The target was a flagellar FlbD family protein from Actinomycetota. Its binding site spanned a largely hydrophobic patch of strands and loops, edged by acidic residues, and a neighboring helix.

Target sequence: MILLTRLNGSELGLNPDLIERVESTPDTVIALIDGTKYVVSEPTTEVIARVIEFRARVIAAAQRHNDRIIADPAPLHLVTDRHGVAAPGTQEY

Starting design, an 85-residue minibinder: SRRERERTARRILRRARRVLGGEASAAELRAALEELQRHFRQQLREGLEELERSERDPAYAIRMYMLNRELVRAFRRIRRALARQ

Backbone model:
Amino acid sequence: MILLTRLNGSELGLNPDLIERVESTPDTVIALIDGTKYVVSEPTTEVIARVIEFRARVIAAAQRHNDRIIADPAPLHLVTDRHGVAAPGTQEY
Amino acid sequence: SRRERERTARRILRRARRVLGGEASAAELRAALEELQRHFRQQLREGLEELERSERDPAYAIRMYMLNRELVRAFRRIRRALARQ
């Protein structure tokens, strides 16, 4: 989730993967994949920077989690337990 | 709760994958698309609460991030499948 500010001053917690487009017209408009739009006070460059930072944090956190549980990267088809992430073929229930 | 949100997301993803993987009717594809849209709208309504949960529980945040990416991919595929009908 990233935190943005609507023009009325209210806060918006947004999943950046829902974003289809970020436009400047002249306000920053965030168009979501379902057609919903938000007008935010942050400039487009700040929105993009927050999306990049969020994705970088997730990748880093996933790598730390993966390193703690899978010391040797052996891509096996394993069932996920409470401590680990199975190799390729992970079943999402 | 966090577990209920995860379980709901996984159930919706499983349905979306089933309709994409089979000979689903236009009505089934449309119903799955509408379920995904309702899910995304609910997630936005609760976005500040979800942000707070993610800050308290990084492991939950990673799991939900991965699920949300798959839900968005499924949404786009269903939308494309409906556009061809």

All structures, and all verdicts on whether a swap strengthened, weakened or preserved binding, came from computation rather than measurement.

## Design 1: Arg76Phe

Arg76, in the binder's third helix, grazed target Ile19 and Ile33. Introduced into the binder, Arg76Phe lowered the predicted affinity. No reliable binding pose emerged. A flexible, charged side chain may have suited this edge, near the target's acidic residues, better than a rigid ring.

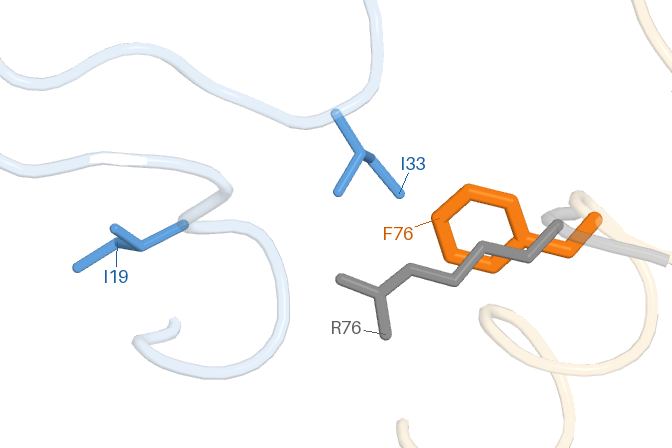
Arg76Phe beside target Ile19 and Ile33, with the old side chain gray, the new one orange and target residues blue. Here and below, any dashes link polar atoms that lie close in one sampled model; the discussion ignores those that don't recur across predictions.

## Design 2: Arg10Tyr + Arg76Phe

Arg10, in the binder's first helix, brushed target Glu92 and Tyr93, while Arg76 lay lightly against target Ile19 and Ile33. The pair's computed affinity trailed that of the running best. The pose was again uncertain, and Tyr10 brought no evident rescue of Phe76.

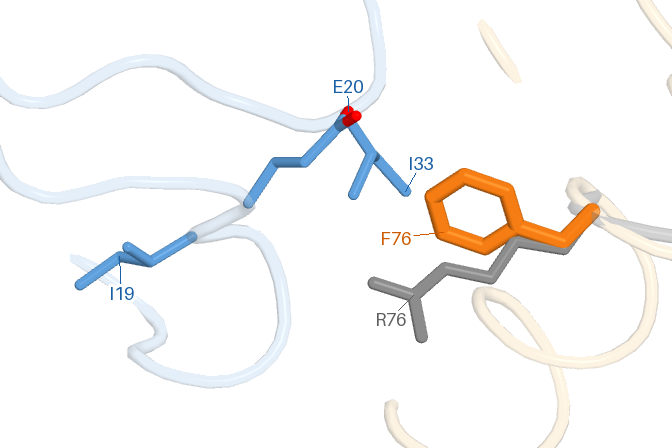
Arg76Phe, laid onto the earlier design's pose, with target Ile19, Glu20 and Ile33.

## Design 3: Phe40Val + Arg79Ser

Phe40, in the binder's second helix, rested on target Leu18 and Ile33. Arg79, in the third, formed a salt bridge with target Glu20 and a hydrogen bond to the Ile33 backbone. This variant's predicted affinity was far lower, with no dependable pose. Both shorter side chains probably fell short of their partners, but their effects could not be separated.

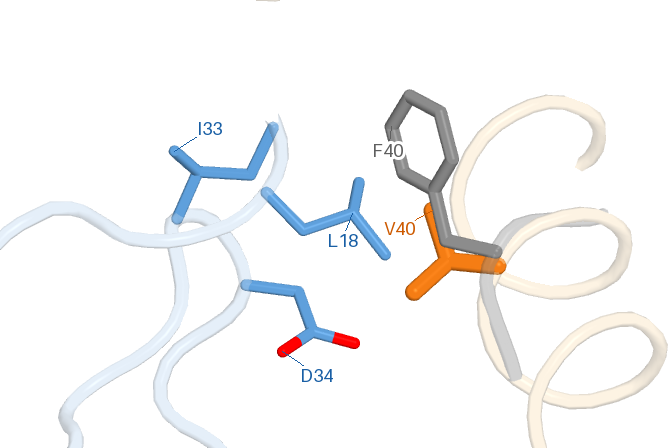
Phe40Val, laid onto the earlier design's pose, with target Leu18, Ile33 and Asp34.

## Design 4: Phe40Tyr + Arg76Lys

Binder Phe40 covered target Leu18 and Ile33, and Arg76 skimmed target Ile19 and Ile33. Together, the swaps rendered the modelled binder less sticky toward the target. Its placement was unresolved. A hydroxyl on a hydrophobic patch could have been costly, as could losing arginine's broad hydrogen-bonding group.

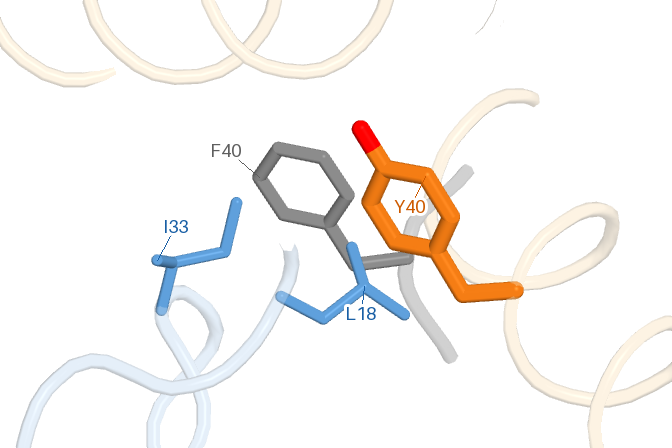
Phe40Tyr near target Leu18 and Ile33.

## Design 5: Val72Ala

Val72, in the binder's third helix, sat against target Asp17 and Ile33. With Val72Ala, predicted affinity was roughly conserved. The pose shifted, and Ala72 kept only Asp17. Binder Arg69 now touched that aspartate and Arg76 hydrogen-bonded to its backbone, perhaps offsetting the lost packing. Val72 was retained.

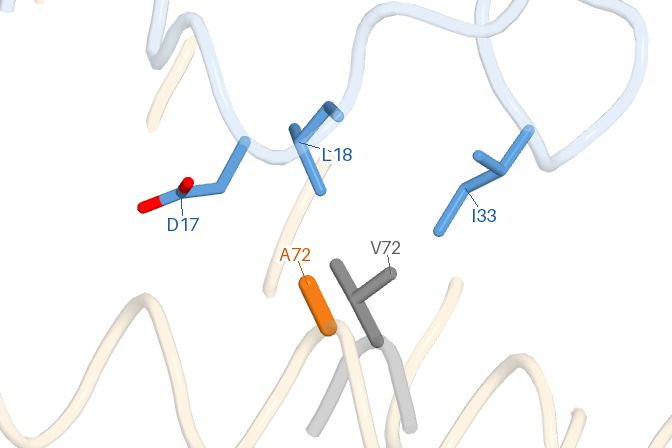
Val72Ala with target Asp17, Leu18 and Ile33.

## Design 6: Phe75Leu

Phe75, in the binder's third helix, lay across target Ile33 and Asp34. The computed affinity conferred by Phe75Leu fell far behind that of the running best. No convincing pose remained, suggesting that this surface needed the ring's breadth as well as its hydrophobicity.

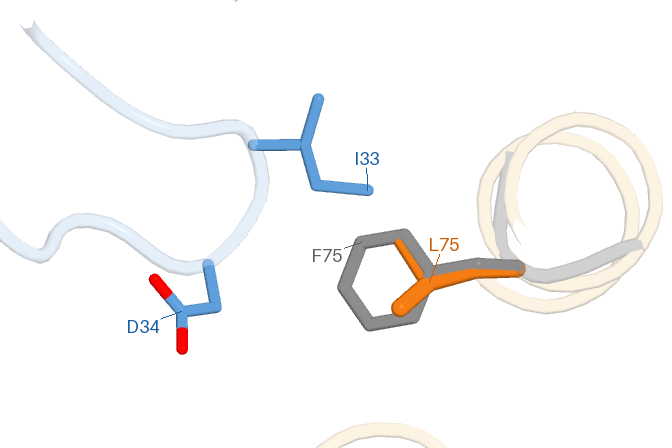
Phe75Leu, laid onto the earlier design's pose, with target Ile33 and Asp34.

## Design 7: Gly47Leu

Gly47, in the binder's second helix, made slight contact with target Met1 and Gly13. For Gly47Leu, predicted affinity was much lower, and the complex could not be placed reliably. Glycine probably allowed a close approach that leucine obstructed.

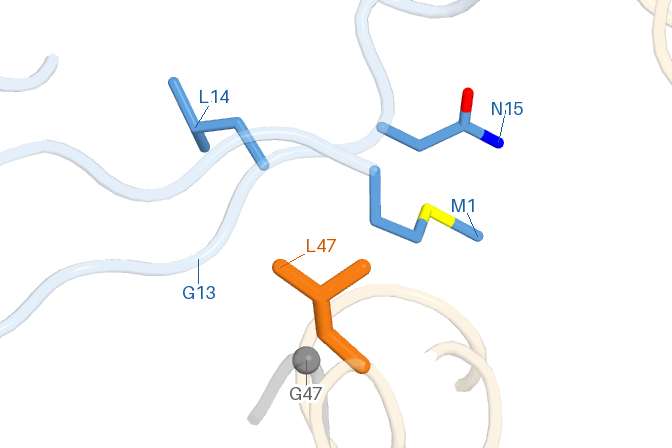
Gly47Leu facing target Met1, Gly13, Leu14 and Asn15.

## Design 8: Gln43Tyr

Gln43, in the binder's second helix, leaned on target Met1 and hydrogen-bonded to Asn15. Gln43Tyr made the binder far less sticky in the model, leaving no trustworthy pose. The ring may have crowded the site while failing to replace the amide's hydrogen bond.

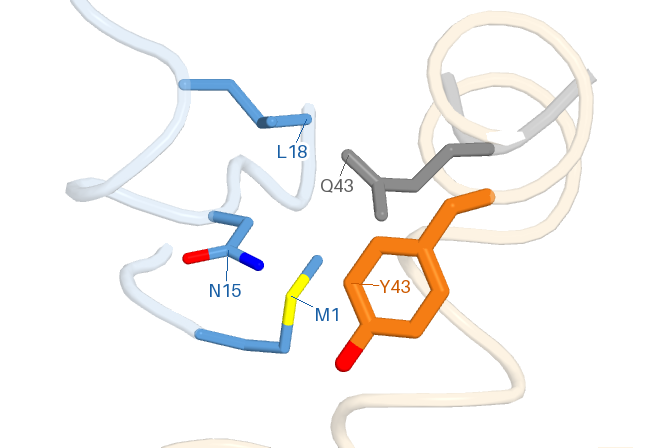
Gln43Tyr near target Met1, Asn15 and Leu18.

## Design 9: Leu48Phe + Phe75Leu

Leu48, in the binder's second helix, met target Glu11 and Leu12, while Phe75 covered target Ile33 and Asp34. Introduced together, the swaps severely compromised predicted affinity, and the pose was doubtful. Phe75Leu alone had caused a large drop, so this revealed little about Phe48.

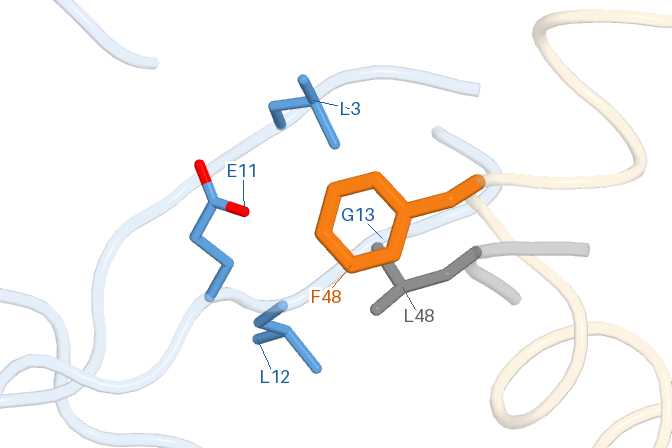
Leu48Phe with target Leu3, Glu11, Leu12 and Gly13.

## Design 10: Leu51Ile + Met66Ala

Leu51, in the binder's second helix, nestled against target Met1 and Leu3. Met66, in the third, had no consistent partner. The pair's computed affinity exceeded that of the running best, and both swaps were carried forward.

Ile51 kept the same partners, Ala66 touched target Ile69, and binder Gln37 reached target Asp34. Isoleucine's branching may have fitted better, or the smaller alanine may have let the target approach. Neither swap was tested alone.

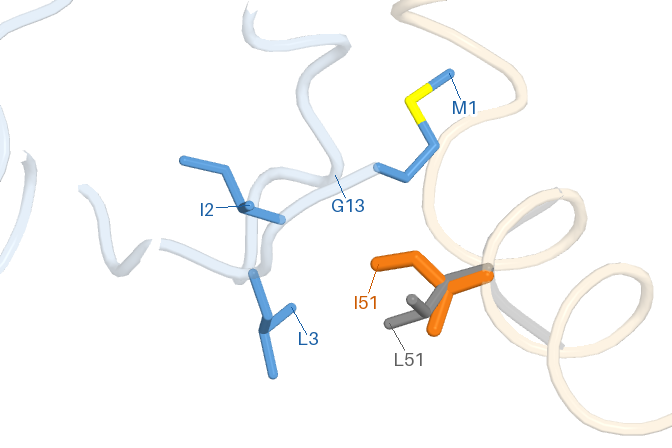
Leu51Ile, with the old binder laid onto the new pose, near target Met1, Ile2, Leu3 and Gly13.

## Design 11: Gln37Asn + Phe40Met

In the binder's second helix, Gln37 touched target Asp34, and Phe40 rested on target Leu18 and Ile33. The variant's predicted affinity was far below that of the running best, without a credible pose. Asparagine may have lacked reach, or methionine may have replaced the flat ring poorly.

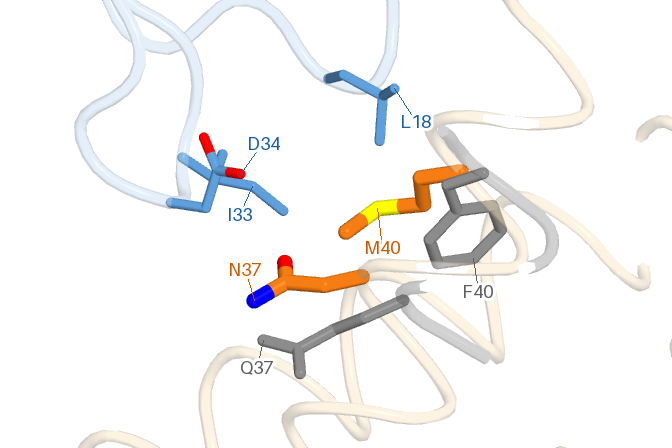
Phe40Met and Gln37Asn with target Leu18, Ile33 and Asp34.

## Design 12: Ala59Ser + Ile62His

In the binder's third helix, Ala59 grazed target His65, and Ile62 contacted target Ala61, Ala62, His65 and Ile69. These swaps left the modelled binder much less sticky. Ser59 had no stable partner, His62 kept only target Ala62, and binder Gln43 lost target Met1. Polar groups probably suited this alanine-rich helix face poorly, though either swap could have been responsible.

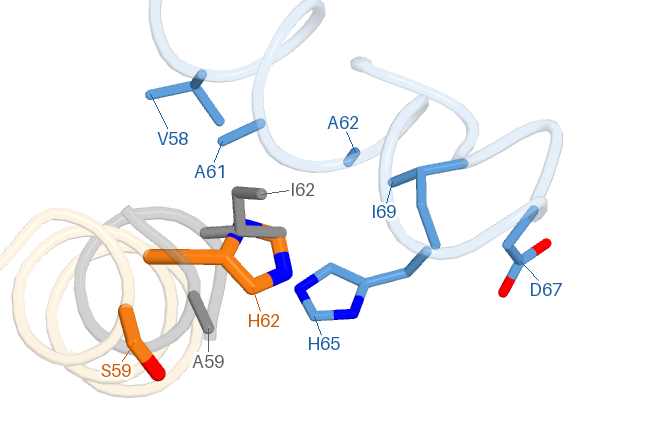
Ile62His and Ala59Ser near target Val58, Ala61, Ala62, His65 and Ile69.

## Design 13: Ile51Lys

Binder Ile51 sat against target Met1 and Leu3. Introducing Ile51Lys reduced predicted affinity. Lys51 kept both partners, and binder Leu48 gained target Leu3, so lost contacts did not explain the decline. Placing a charge among hydrophobic side chains was a plausible cost.

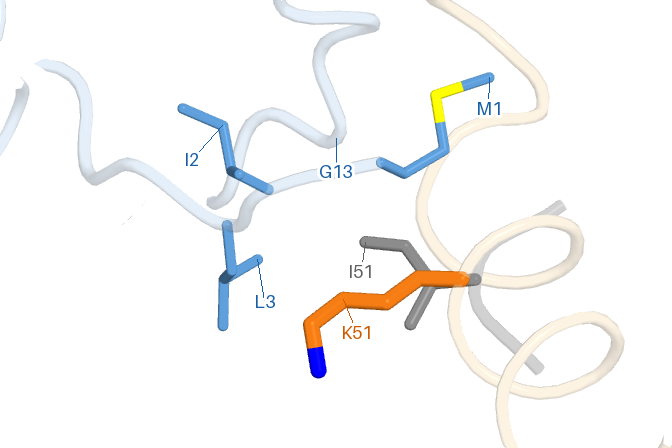
Ile51Lys beside target Met1, Ile2, Leu3 and Gly13.

## Design 14: Ile62Val

Binder Ile62 touched target Ala61, Ala62, His65 and Ile69. The computed affinity conferred by Ile62Val surpassed that of the running best, and the swap joined Ile51 and Ala66. Val62 touched only the alanines. The contacts did not explain the gain, although a compact hydrophobic group may have seated more comfortably against the target helix.

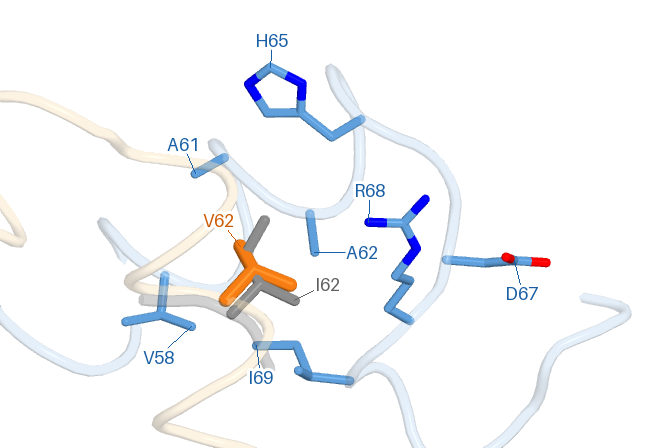
Ile62Val near target Val58, Ala61, Ala62, His65 and Ile69.

## Design 15: Leu48Phe + Arg63Lys

Binder Leu48 lay against target Glu11, while Arg63, in the third helix, had no lasting target contact. This variant's predicted affinity was far lower. Phe48 only brushed target Leu3, Glu11 and Gly13, Lys63 remained unengaged, and binder Gln43 lost target Met1. An ill-fitting ring seemed the likelier cause, though it was not isolated.

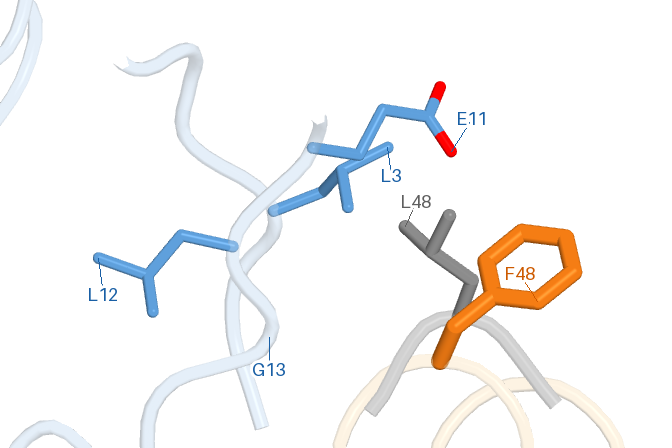
Leu48Phe near target Leu3, Glu11, Leu12 and Gly13.

## Design 16: Leu44Gln

Leu44, in the binder's second helix, packed against target Leu12, Leu14 and Tyr38. Leu44Gln rendered the modelled binder stickier toward the target and was carried forward.

Gln44 hydrogen-bonded to the backbone of target Gly13 and Asn15 while resting on Leu14 and Leu18. Binder Arg41 gained a salt bridge with target Asp34, although binder Gln43 and Asn68 lost target Met1 and Asn15, respectively. The amide probably satisfied backbone groups that leucine could only cover, showing how a polar residue could suit a hydrophobic patch.

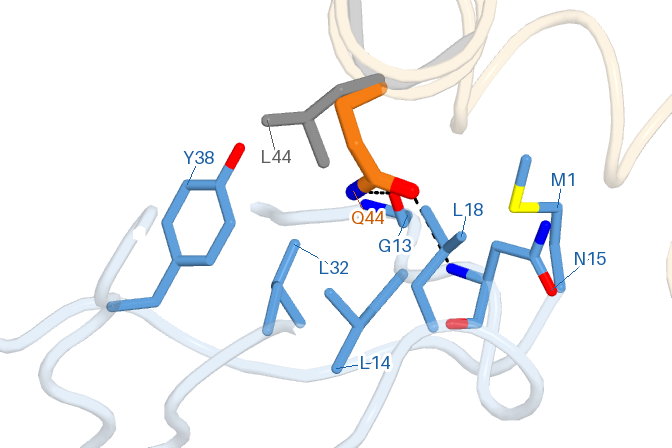
Leu44Gln, with the old binder laid onto the new pose, among target Gly13, Leu14, Asn15, Leu18 and Tyr38.

## Design 17: Phe75Thr

Binder Phe75 still spanned target Ile33 and Asp34. Introduced into the running best, Phe75Thr sharply compromised predicted affinity. Thr75 kept only Ile33, and the salt bridge from binder Arg41 to target Asp34 disappeared. Like leucine, threonine probably covered too little of this surface.

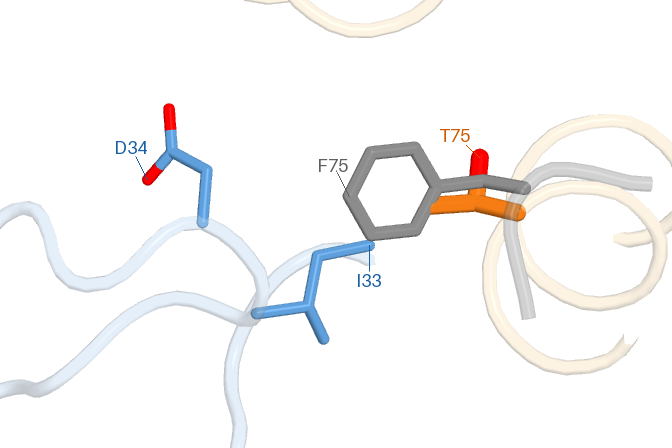
Phe75Thr with target Ile33 and Asp34.

## The overall best and the target's preferences

Design 16 was the overall best, combining Leu44Gln + Leu51Ile + Ile62Val + Met66Ala. Its predicted binding was far better than that of the start, with a confidently modelled interface.

Final sequence: SRRERERTARRILRRARRVLGGEASAAELRAALEELQRHFRQQQREGLEEIERSERDPAYAVRMYALNRELVRAFRRIRRALARQ

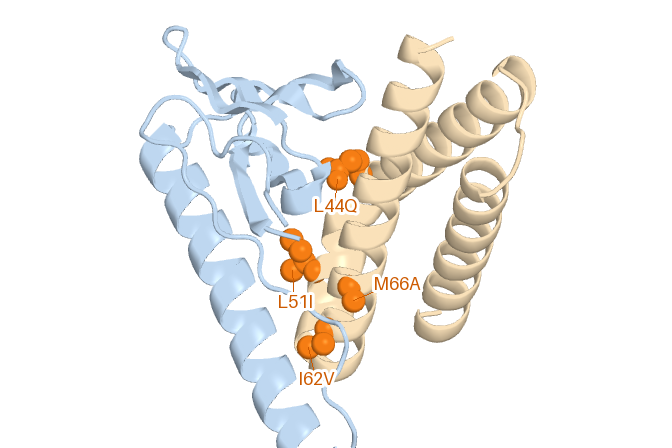
The final complex, with the target pale blue, the binder pale orange and side chains differing from the start as orange spheres.

The predictions favored a binder gripping with its second and third helices. Around target Leu18, Ile33 and Asp34, they favored phenylalanine at binder position 75 and probably at 40, where every replacement came with another swap. Binder Gln44 supplied an amide for the target backbone, while Arg41 paired with target Asp34 and Arg79 bonded to the Ile33 backbone.

Elsewhere they favored aliphatic side chains: binder Leu48 against target Glu11 and Leu12, Ile51 against Met1 and Leu3, and compact Val62 against Ala61 and Ala62. Binder Tyr65, never varied, covered target Phe54 and Val58, and position 72 tolerated valine or alanine.

The predictions argued against bulk at binder position 47, rings at 43 and 76, lysine at 51 and smaller side chains at 75. On evidence from paired swaps only, they also disfavored phenylalanine at 48 and polar groups at 59 and 62.